Q: What surface does the binder cover? The target is a DUF1330 domain-containing protein from an Acetobacteraceae bacterium: MSPFLTPHQEKTLAEKRPAYVIAEVEITDPAAFQDYVAQAVPTLAPYGGRIIANNPPDPKEGARPAGNILIAMFDSLEDAQKWYHSAAYTPTIKMRQRAANTRLFIVEGVP
The starting antibody Fv is: VH: EVKLQESGPSLVKPSQTLSLTCSVTGDSIEFSRWSWIRQFPGNRLEYMGFVQLFGIINYNPSLKSRISITRDTSKNQYYLDLNSVTTEDTAVYYCANLSMGYWGQGTTVTVSS VL: DIELTQSPATLSVTPGNSVSISCRASQSLNSPKNPPRLFWYQQKSHESPRLLIKYATTLLSGIPSRFSGSGSGTDFTLSINSVETEDLAVYFCQQAKGWSVTFGGGTKLEIK

Modelled complex:
């Protein structure tokens, strides 16, 4: 008799991949952007999200980024997706768009 | 509950640097806008500057040559340095988050020989 | 920078009467996407300023409904209907258009 993991358990153990929400933020209304931050940042923690980069970029090559860079890390792509579509975060998207020109995308990381 | 508390000297000599600390409890200073405001004798309020997310700093143009605002997020503190003070810098100094309506109690600084 | 001129500098009022305080900006505070970033503060003696109204018209939670704000462009008004003795204070307007932050000179409300 040999104990085996189920196919699902084997896949879960083999795939511990973080996910990154990456945003380029060109602030157009600084006061409105502050309002967005106050409501949006607290929505990260319930999904295990944490901001890991939010300082000015140091351009080395090519065209400089359009605005500031924010990177948030999640334990999984599923958690990042749940956060982005959450009832708590979703209403803040229009606040952000009124206050800044943004490009926001989610990238699955390596283990 | 968010609380802001100013600290620093109450008396500074002309030509010296005024240095103040704002200690914040109940919220992280990493993300929103944290300001310094001063109030002169006769009640006039003057915005001095702020620091916010991305390390963005903004200064009142009238103070730009003399002011520095910095922060230490590990201590949850932000700082004001005002160089080359004169008696006209005598005021009550406040730290504040203006959009949330959070203000410290204020600290009176007198510039006198 | 955007100057804010408050008038009058001083008001004297009997409790129960209503008052209005004017704040005029040296340039328009209108924005295509956002409400005017015009704020009203109350400051009682020996206290820090207290935020009453944000975005010209929005009353903060916990502020009595006798306070209201109106206006757009360059002209804004704080109104106090049926003034109470506890309203003895200096009132300030403040704007935050773009990267500019300035305060009005203040209006002292005295109670007769």
């Amino acid at each position: 008799m040999s104990p085996f993991l189920t196919p699902h358990q084997e896949k879960t153990l083999a795939e511990k991949r973080p996910a990154y929400v990456i945003a380029e933020v060109e602030i157009t209304d600084p006061a409105a952007f502050q309002d967005y931050v106050a409501q949006a940042v607290p929505t990260l923690a319930p999904y295990g999200g944490r901001i890991i980069a939010n300082n000015p970029p140091d351009p080395k090559e090519g065209a400089r980024p359009a605005g500031n860079i924010l990177i948030a890390m999640f334990d999984s792509l599923e958690d990042a997706q749940k956060w982005y579509h959450s009832a708590a975060y979703t209403p803040t998207i229009k606040m952000r768009q009124r206050a800044a020109n943004t490009r926001l995308f989610i990238v699955e990381g390596v283990p | 509950e968010v609380k802001l508390q100013e600290s620093g000297p109450s008396l500074v000599k002309p030509s010296q640097t005024l240095s103040l600390t704002c200690s914040v409890t109940g919220d992280s200073i990493e993300f929103s806008r944290w300001s310094w405001i001063r109030q002169f004798p006769g009640n006039r309020l003057e915005y001095m500057g702020f620091v916010q997310l991305f390390g963005i700093i903004n200064y009142n143009p009238s103070l730009k040559s003399r002011i520095s605002i910095t922060r230490d997020t590990s201590k949850n503190q932000y700082y004001l340095d005002l160089n080359s003070v004169t008696t006209e810098d005598t005021a009550v100094y406040y730290c504040a988050n203006l959009s949330m309506g959070y203000w410290g109690q204020g600290t009176t600084v007198t510039v006198s020989s | 920078d955007i100057e804010l001129t408050q008038s009058p500098a001083t008001l004297s009022v009997t409790p129960g009467n209503s008052v209005s305080i004017s704040c005029r900006a040296s340039q328009s505070l209108n924005s295509p996407k956002n409400p005017p970033r015009l704020f009203w503060y109350q400051q009682k003696s020996h206290e820090s300023p207290r935020l009453l109204i944000k975005y010209a018209t929005t009353l903060l939670s916990g502020i009595p409904s006798r306070f209201s704000g109106s206006g757009s462009g360059t002209d804004f008004t704080l109104s106090i209907n049926s003034v109470e003795t506890e309203d003895l204070a200096v009132y300030f307007c403040q704007q935050a258009k773009g990267w500019s932050v300035t305060f009005g000179g203040g209006t002292k409300l005295e109670i007769k």

A: It covers a helix running from Pro30 past Val41, plus neighbouring strands and loops. Numbering is sequential along each chain, not a standard antibody scheme. All structures and binding outcomes here are computed predictions, not measurements.

Q: Heavy-chain Gln52 in CDR-H2 only grazes target Ile27, and Met100 in CDR-H3 makes no steady contact. If we make Q52F/M100L, do we lose predicted affinity?

A: No, we gain a great deal, and both mutations are kept. Phe52 lies against target Ile27, Pro30, Phe33 and Gln34, while Leu100 just brushes Gln34. A ring covering this largely nonpolar patch is the likelier cause, though the two changes are not separated.

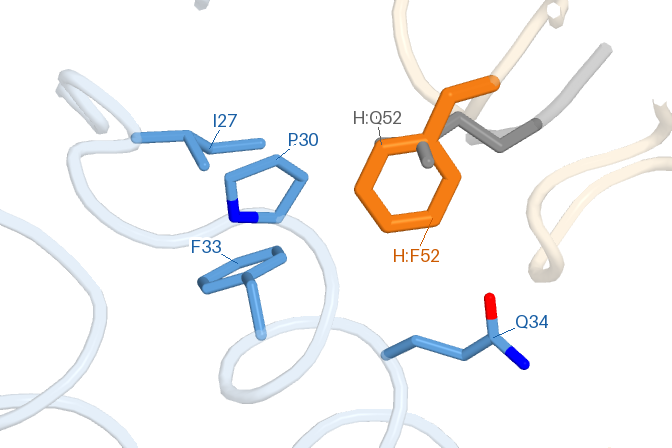
Heavy-chain Q52F beside target Ile27, Pro30, Phe33 and Gln34, with the old side chain gray, the new one orange and the target's residues blue. Throughout, dashed lines are the polar contacts of just the one model drawn; the description keeps to bonds found in a majority of the models.

Q: Heavy-chain Phe50 in CDR-H2 rests on target Pro30. How does F50M alter modelled recognition?

A: It worsens sharply. Met50 makes no steady contact. Proline rings stack well against aromatic faces, which a flexible methionine probably cannot imitate.

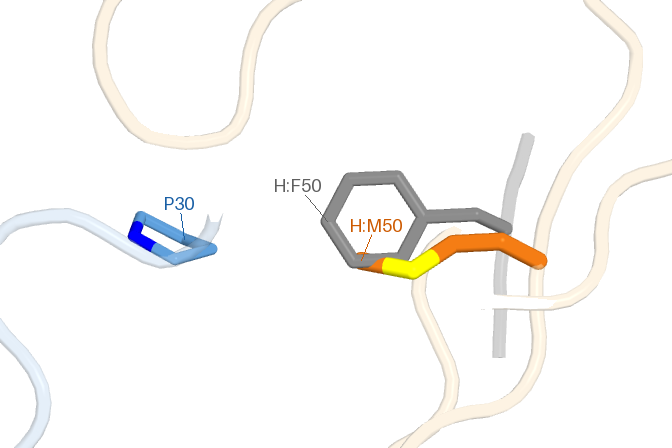
Heavy-chain F50M with target Pro30.

Q: Heavy-chain Phe31 in CDR-H1 touches target Val37, Val41 and Ile51. After F31Y, is the predicted binding worse than in the best design so far?

A: No, it is about the same. Tyr31 keeps the same partners, so the hydroxyl seems tolerated but unhelpful. Phe31 stays.

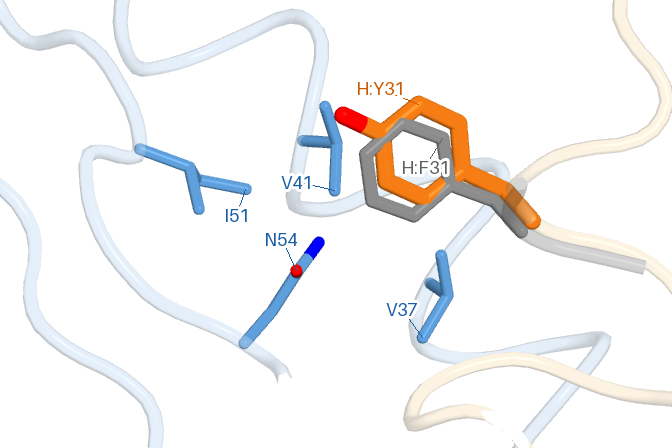
Heavy-chain F31Y with target Val37, Val41, Ile51 and Asn54.

Q: Heavy-chain Glu30 in CDR-H1 hydrogen-bonds to target Asn54. Statement: E30L would impair recognition. True?

A: Not true; predicted recognition stays steady. Leu30 only skims Asn54, suggesting that the hydrogen bond is worth little alone. Glu30 is retained.

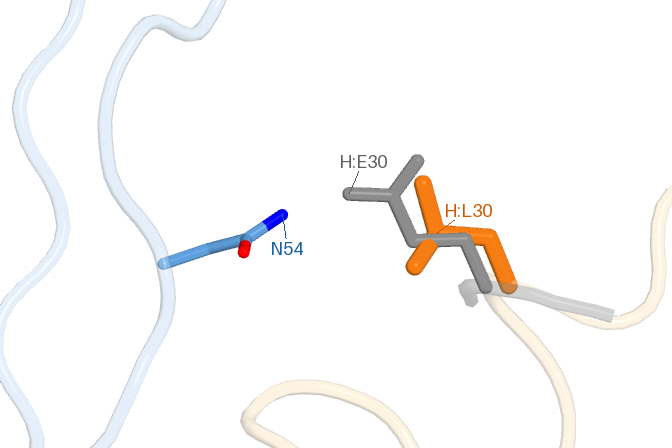
Heavy-chain E30L with target Asn54.

Q: Heavy-chain Phe54 in CDR-H2 nestles among target Val25, Ile27, Phe33, Asn54, Asn68 and Leu70. Ser99 in CDR-H3 hydrogen-bonds to target Gln34. Say we engineer in F54Y/S99Y. Gain, loss or no real change?

A: A predicted loss. Tyr54 loses target Phe33. Tyr99 touches Gln34 and hydrogen-bonds to Asp35, while heavy-chain Arg33 loses its side-chain bond to Gln34. A hydroxyl may be unwelcome in the greasy pocket, or Tyr99 may crowd the helix; either could be responsible.

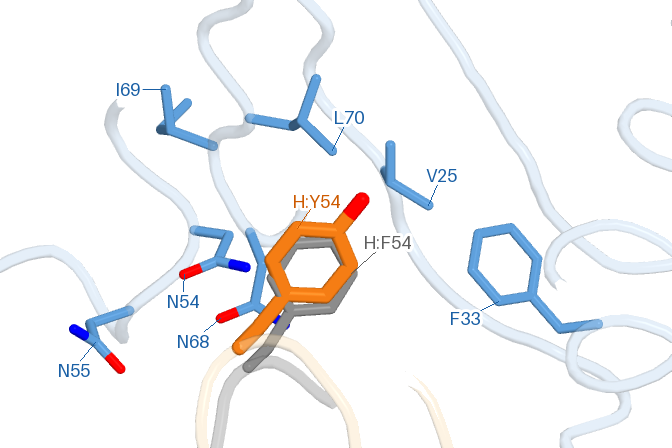
Heavy-chain F54Y with target Val25, Phe33, Asn54, Asn68 and Leu70 among the residues drawn.

Q: Heavy-chain Leu53 in CDR-H2 lightly touches target Phe33, Val37 and Asn54. Does the L53W variant bind less well than the best design so far?

A: Yes, it is expected to bind less well. Trp53 presses on those residues plus Ile51 and Leu70, but heavy-chain Phe31 loses Ile51, Phe52 loses Ile27 and Glu30 loses Asn54. The bulky ring seems to gain contact at its neighbours' expense.

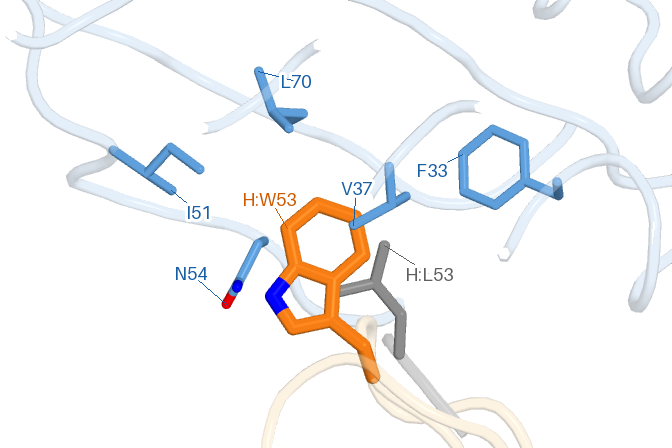
Heavy-chain L53W with target Phe33, Val37, Ile51, Asn54 and Leu70.

Q: Heavy-chain Phe52 covers target Ile27, Pro30, Phe33 and Gln34. If we make F52L, do we lose affinity?

A: Yes, predicted affinity falls steeply. Leu52 holds only Pro30, and heavy-chain Arg33 loses contacts with Pro30 and Gln34. Being hydrophobic is apparently not enough: the patch seems to need the ring's breadth.

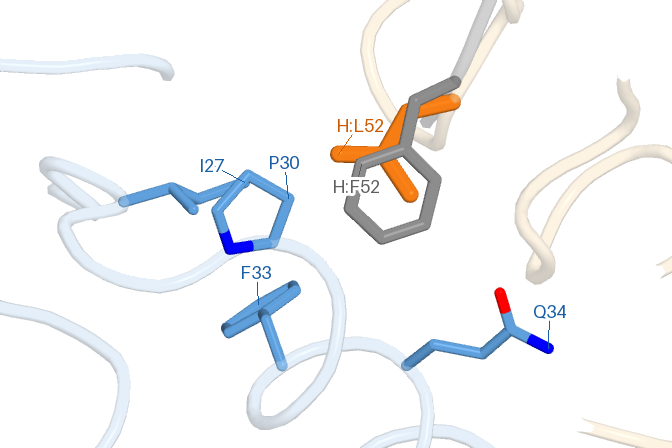
Heavy-chain F52L with target Ile27, Pro30, Phe33 and Gln34.

Q: Heavy-chain Phe54 occupies the pocket around target Val25, Ile27 and Leu70, and Leu100 brushes target Gln34. How does F54T/L100Y alter recognition?

A: In the model it worsens greatly. Thr54 touches target Asn55 and makes a backbone hydrogen bond with Asn68, but leaves the nonpolar residues uncovered. Tyr100 only skims Gln34 and Ala38. The emptied pocket is the likelier cause, though neither mutation is tried alone.

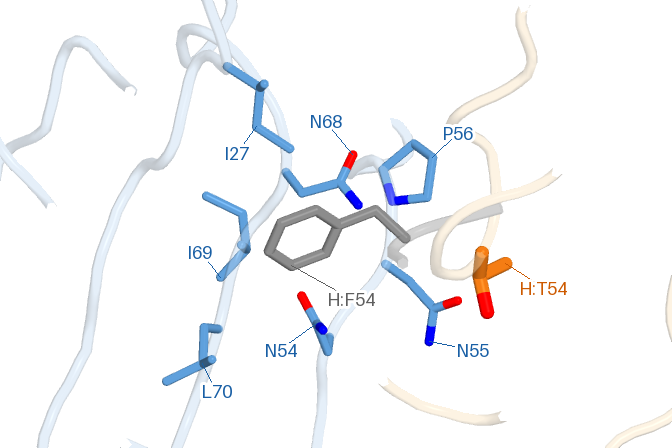
Heavy-chain F54T with target Ile27, Asn54, Asn55, Asn68 and Leu70 among the residues drawn.

Q: Heavy-chain Glu30 hydrogen-bonds to target Asn54, and light-chain Tyr55 in CDR-L2 to target Asp35. Is the binder worse after heavy-chain E30D with light-chain Y55F?

A: Yes, it is predicted to bind worse. The shorter Asp30 and the hydroxyl-free Phe55 both lose steady contact, and light-chain Lys33 sits near the like-charged target Arg98. Since E30L gives up the Asn54 bond harmlessly, that loss alone is an unlikely explanation, and the cause remains uncertain.

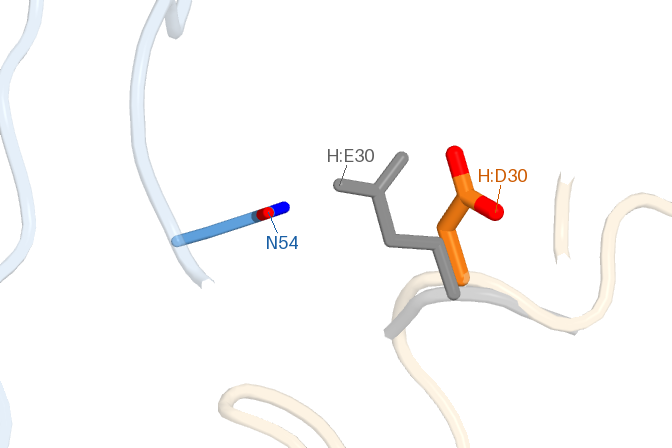
Heavy-chain E30D with target Asn54.

Q: Heavy-chain Phe31 meets target Val37, Val41 and Ile51, while Phe52 spans target Ile27, Pro30, Phe33 and Gln34. Statement: F31L/F52V would impair recognition. True?

A: True, modelled recognition is severely impaired. Leu31 keeps Val41 and Ile51, but Val52 has no steady contact, and heavy-chain Arg33 and Ser99 lose hydrogen bonds to Gln34. Given F52L, shrinking position 52 could be explanation enough; the share of F31L is unknown.

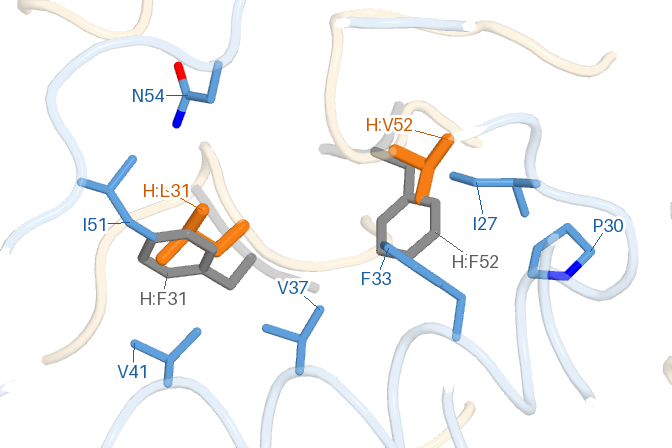
Heavy-chain F31L/F52V with target Ile27, Pro30, Phe33, Val37, Val41, Ile51 and Asn54.

Q: Heavy-chain Asn97 in CDR-H3 sits just within reach of target Gln34. Say we engineer in N97R. Gain, loss or no real change?

A: A computed loss. Arg97 finds no steady partner. A long, charged side chain may fit poorly at the base of this loop, but the contacts explain little.

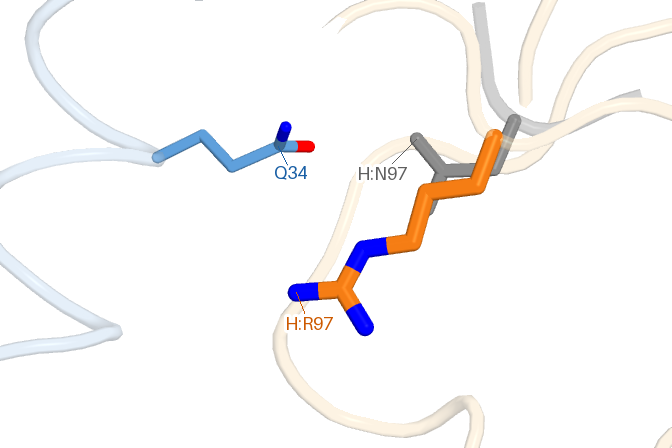
Heavy-chain N97R with target Gln34.

Q: Heavy-chain Arg33 in CDR-H1 lies along target Pro30, Ala31 and Gln34, bonding to Gln34 through both backbone and side chain. Does the R33L variant bind less well than the best design so far?

A: No, it is predicted to bind better, and R33L is carried forward. Leu33 keeps the same partners and the backbone bond, losing only the side-chain bond. Leucine probably supplies the useful nonpolar contact without the cost of partly burying a charge.

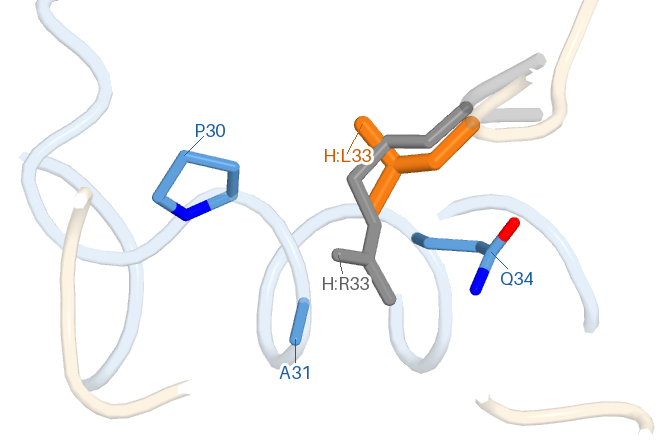
Heavy-chain R33L with target Pro30, Ala31 and Gln34.

Q: Heavy-chain Gly55 in CDR-H2 grazes target Pro56. If we make G55Y, do we lose affinity?

A: Yes, modelled affinity drops a long way. The tyrosine contacts target Asn54, Asn55 and Pro56, but heavy-chain Phe52 loses Ile27 and Pro30. The loop may need glycine's small size or backbone freedom to seat that ring.

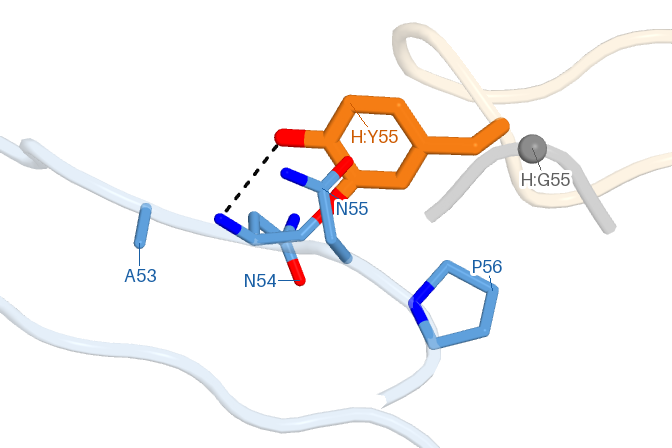
Heavy-chain G55Y with target Ala53, Asn54, Asn55 and Pro56.

Q: Light-chain Tyr55 hydrogen-bonds to target Asp35. How does Y55G alter recognition?

A: Predicted recognition is essentially unchanged, although the glycine makes no steady contact. This bond too looks dispensable alone, so neither lost bond by itself explains the earlier E30D/Y55F result. Tyr55 stays.

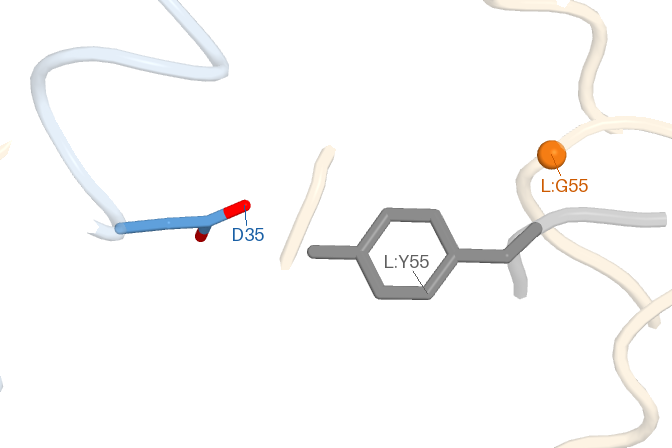
Light-chain Y55G with target Asp35.

Q: Heavy-chain Leu33 lies against target Pro30, Ala31 and Gln34, and light-chain Gly98 in CDR-L3 skims target Thr28, Asp29 and Pro30. Is the binder worse after heavy-chain L33T with light-chain G98S?

A: Yes, it is expected to bind far worse. Thr33 merely brushes Gln34, Ser98 stays in faint contact with Thr28 and Pro30, and heavy-chain Phe52 loses Pro30. Threonine is probably too short to cover the helix as arginine and leucine do, though G98S may contribute.

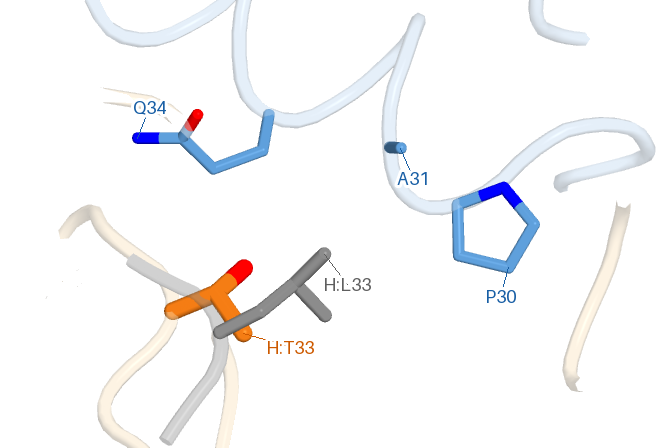
Heavy-chain L33T with target Pro30, Ala31 and Gln34.

Q: Light-chain Arg37 in CDR-L1 touches target Ala32 and forms a salt bridge with Asp35. Statement: R37S would impair recognition. True?

A: Not true; predicted recognition improves, and R37S is kept. Ser37 only grazes target Asp29, but light-chain Lys54, a framework residue, takes over the salt bridge, and light-chain Tyr55 settles against Asp35. Removing the arginine may make room for them, apparently outweighing some lost heavy-chain contact with the helix.

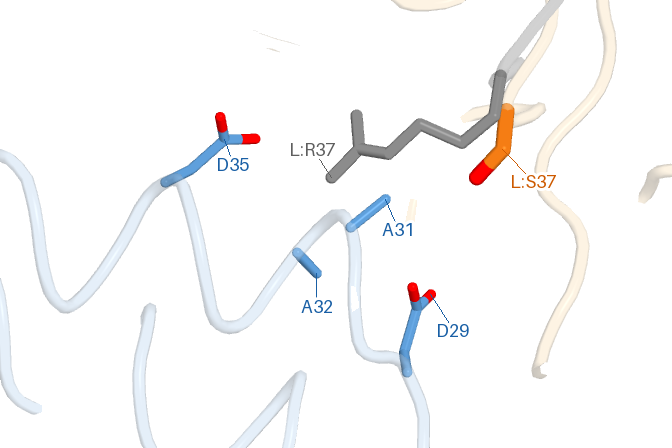
Light-chain R37S with target Asp29, Ala31, Ala32 and Asp35.

Q: Which design is best overall?

A: The one with heavy-chain R33L/Q52F/M100L and light-chain R37S. It is predicted to bind far better than the start, with a confidently modelled interface: VH: EVKLQESGPSLVKPSQTLSLTCSVTGDSIEFSLWSWIRQFPGNRLEYMGFVFLFGIINYNPSLKSRISITRDTSKNQYYLDLNSVTTEDTAVYYCANLSLGYWGQGTTVTVSS VL: DIELTQSPATLSVTPGNSVSISCRASQSLNSPKNPPSLFWYQQKSHESPRLLIKYATTLLSGIPSRFSGSGSGTDFTLSINSVETEDLAVYFCQQAKGWSVTFGGGTKLEIK

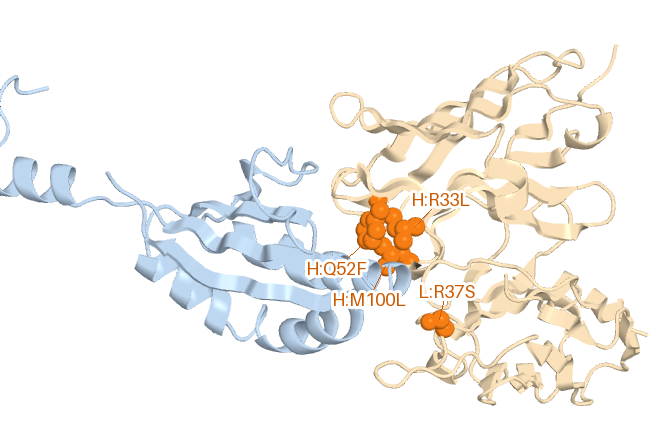
The final complex, with the target pale blue, the binder pale orange and side chains that differ from the start as orange spheres.

Q: What does this target want from a binder?

A: The predictions favor aromatic rings in heavy-chain CDR-H2: Phe50 on target Pro30, Phe52 across Ile27, Pro30, Phe33 and Gln34, and probably Phe54 in the pocket by Val25 and Leu70, though that position changes only in paired mutations. Heavy-chain position 33 does best with leucine against the helix, and position 31 takes phenylalanine or tyrosine over target Val41 and Ile51.

On the light chain, they favor serine over arginine at position 37, with Lys54 pairing with target Asp35. The hydrogen bonds from heavy-chain Glu30 and light-chain Tyr55 each appear optional.

They argue against replacing the CDR-H2 rings with smaller or more flexible side chains, against arginine at heavy-chain position 97, and against bulky rings at heavy-chain positions 53 and 55, where added contact comes with a loosening of Phe52.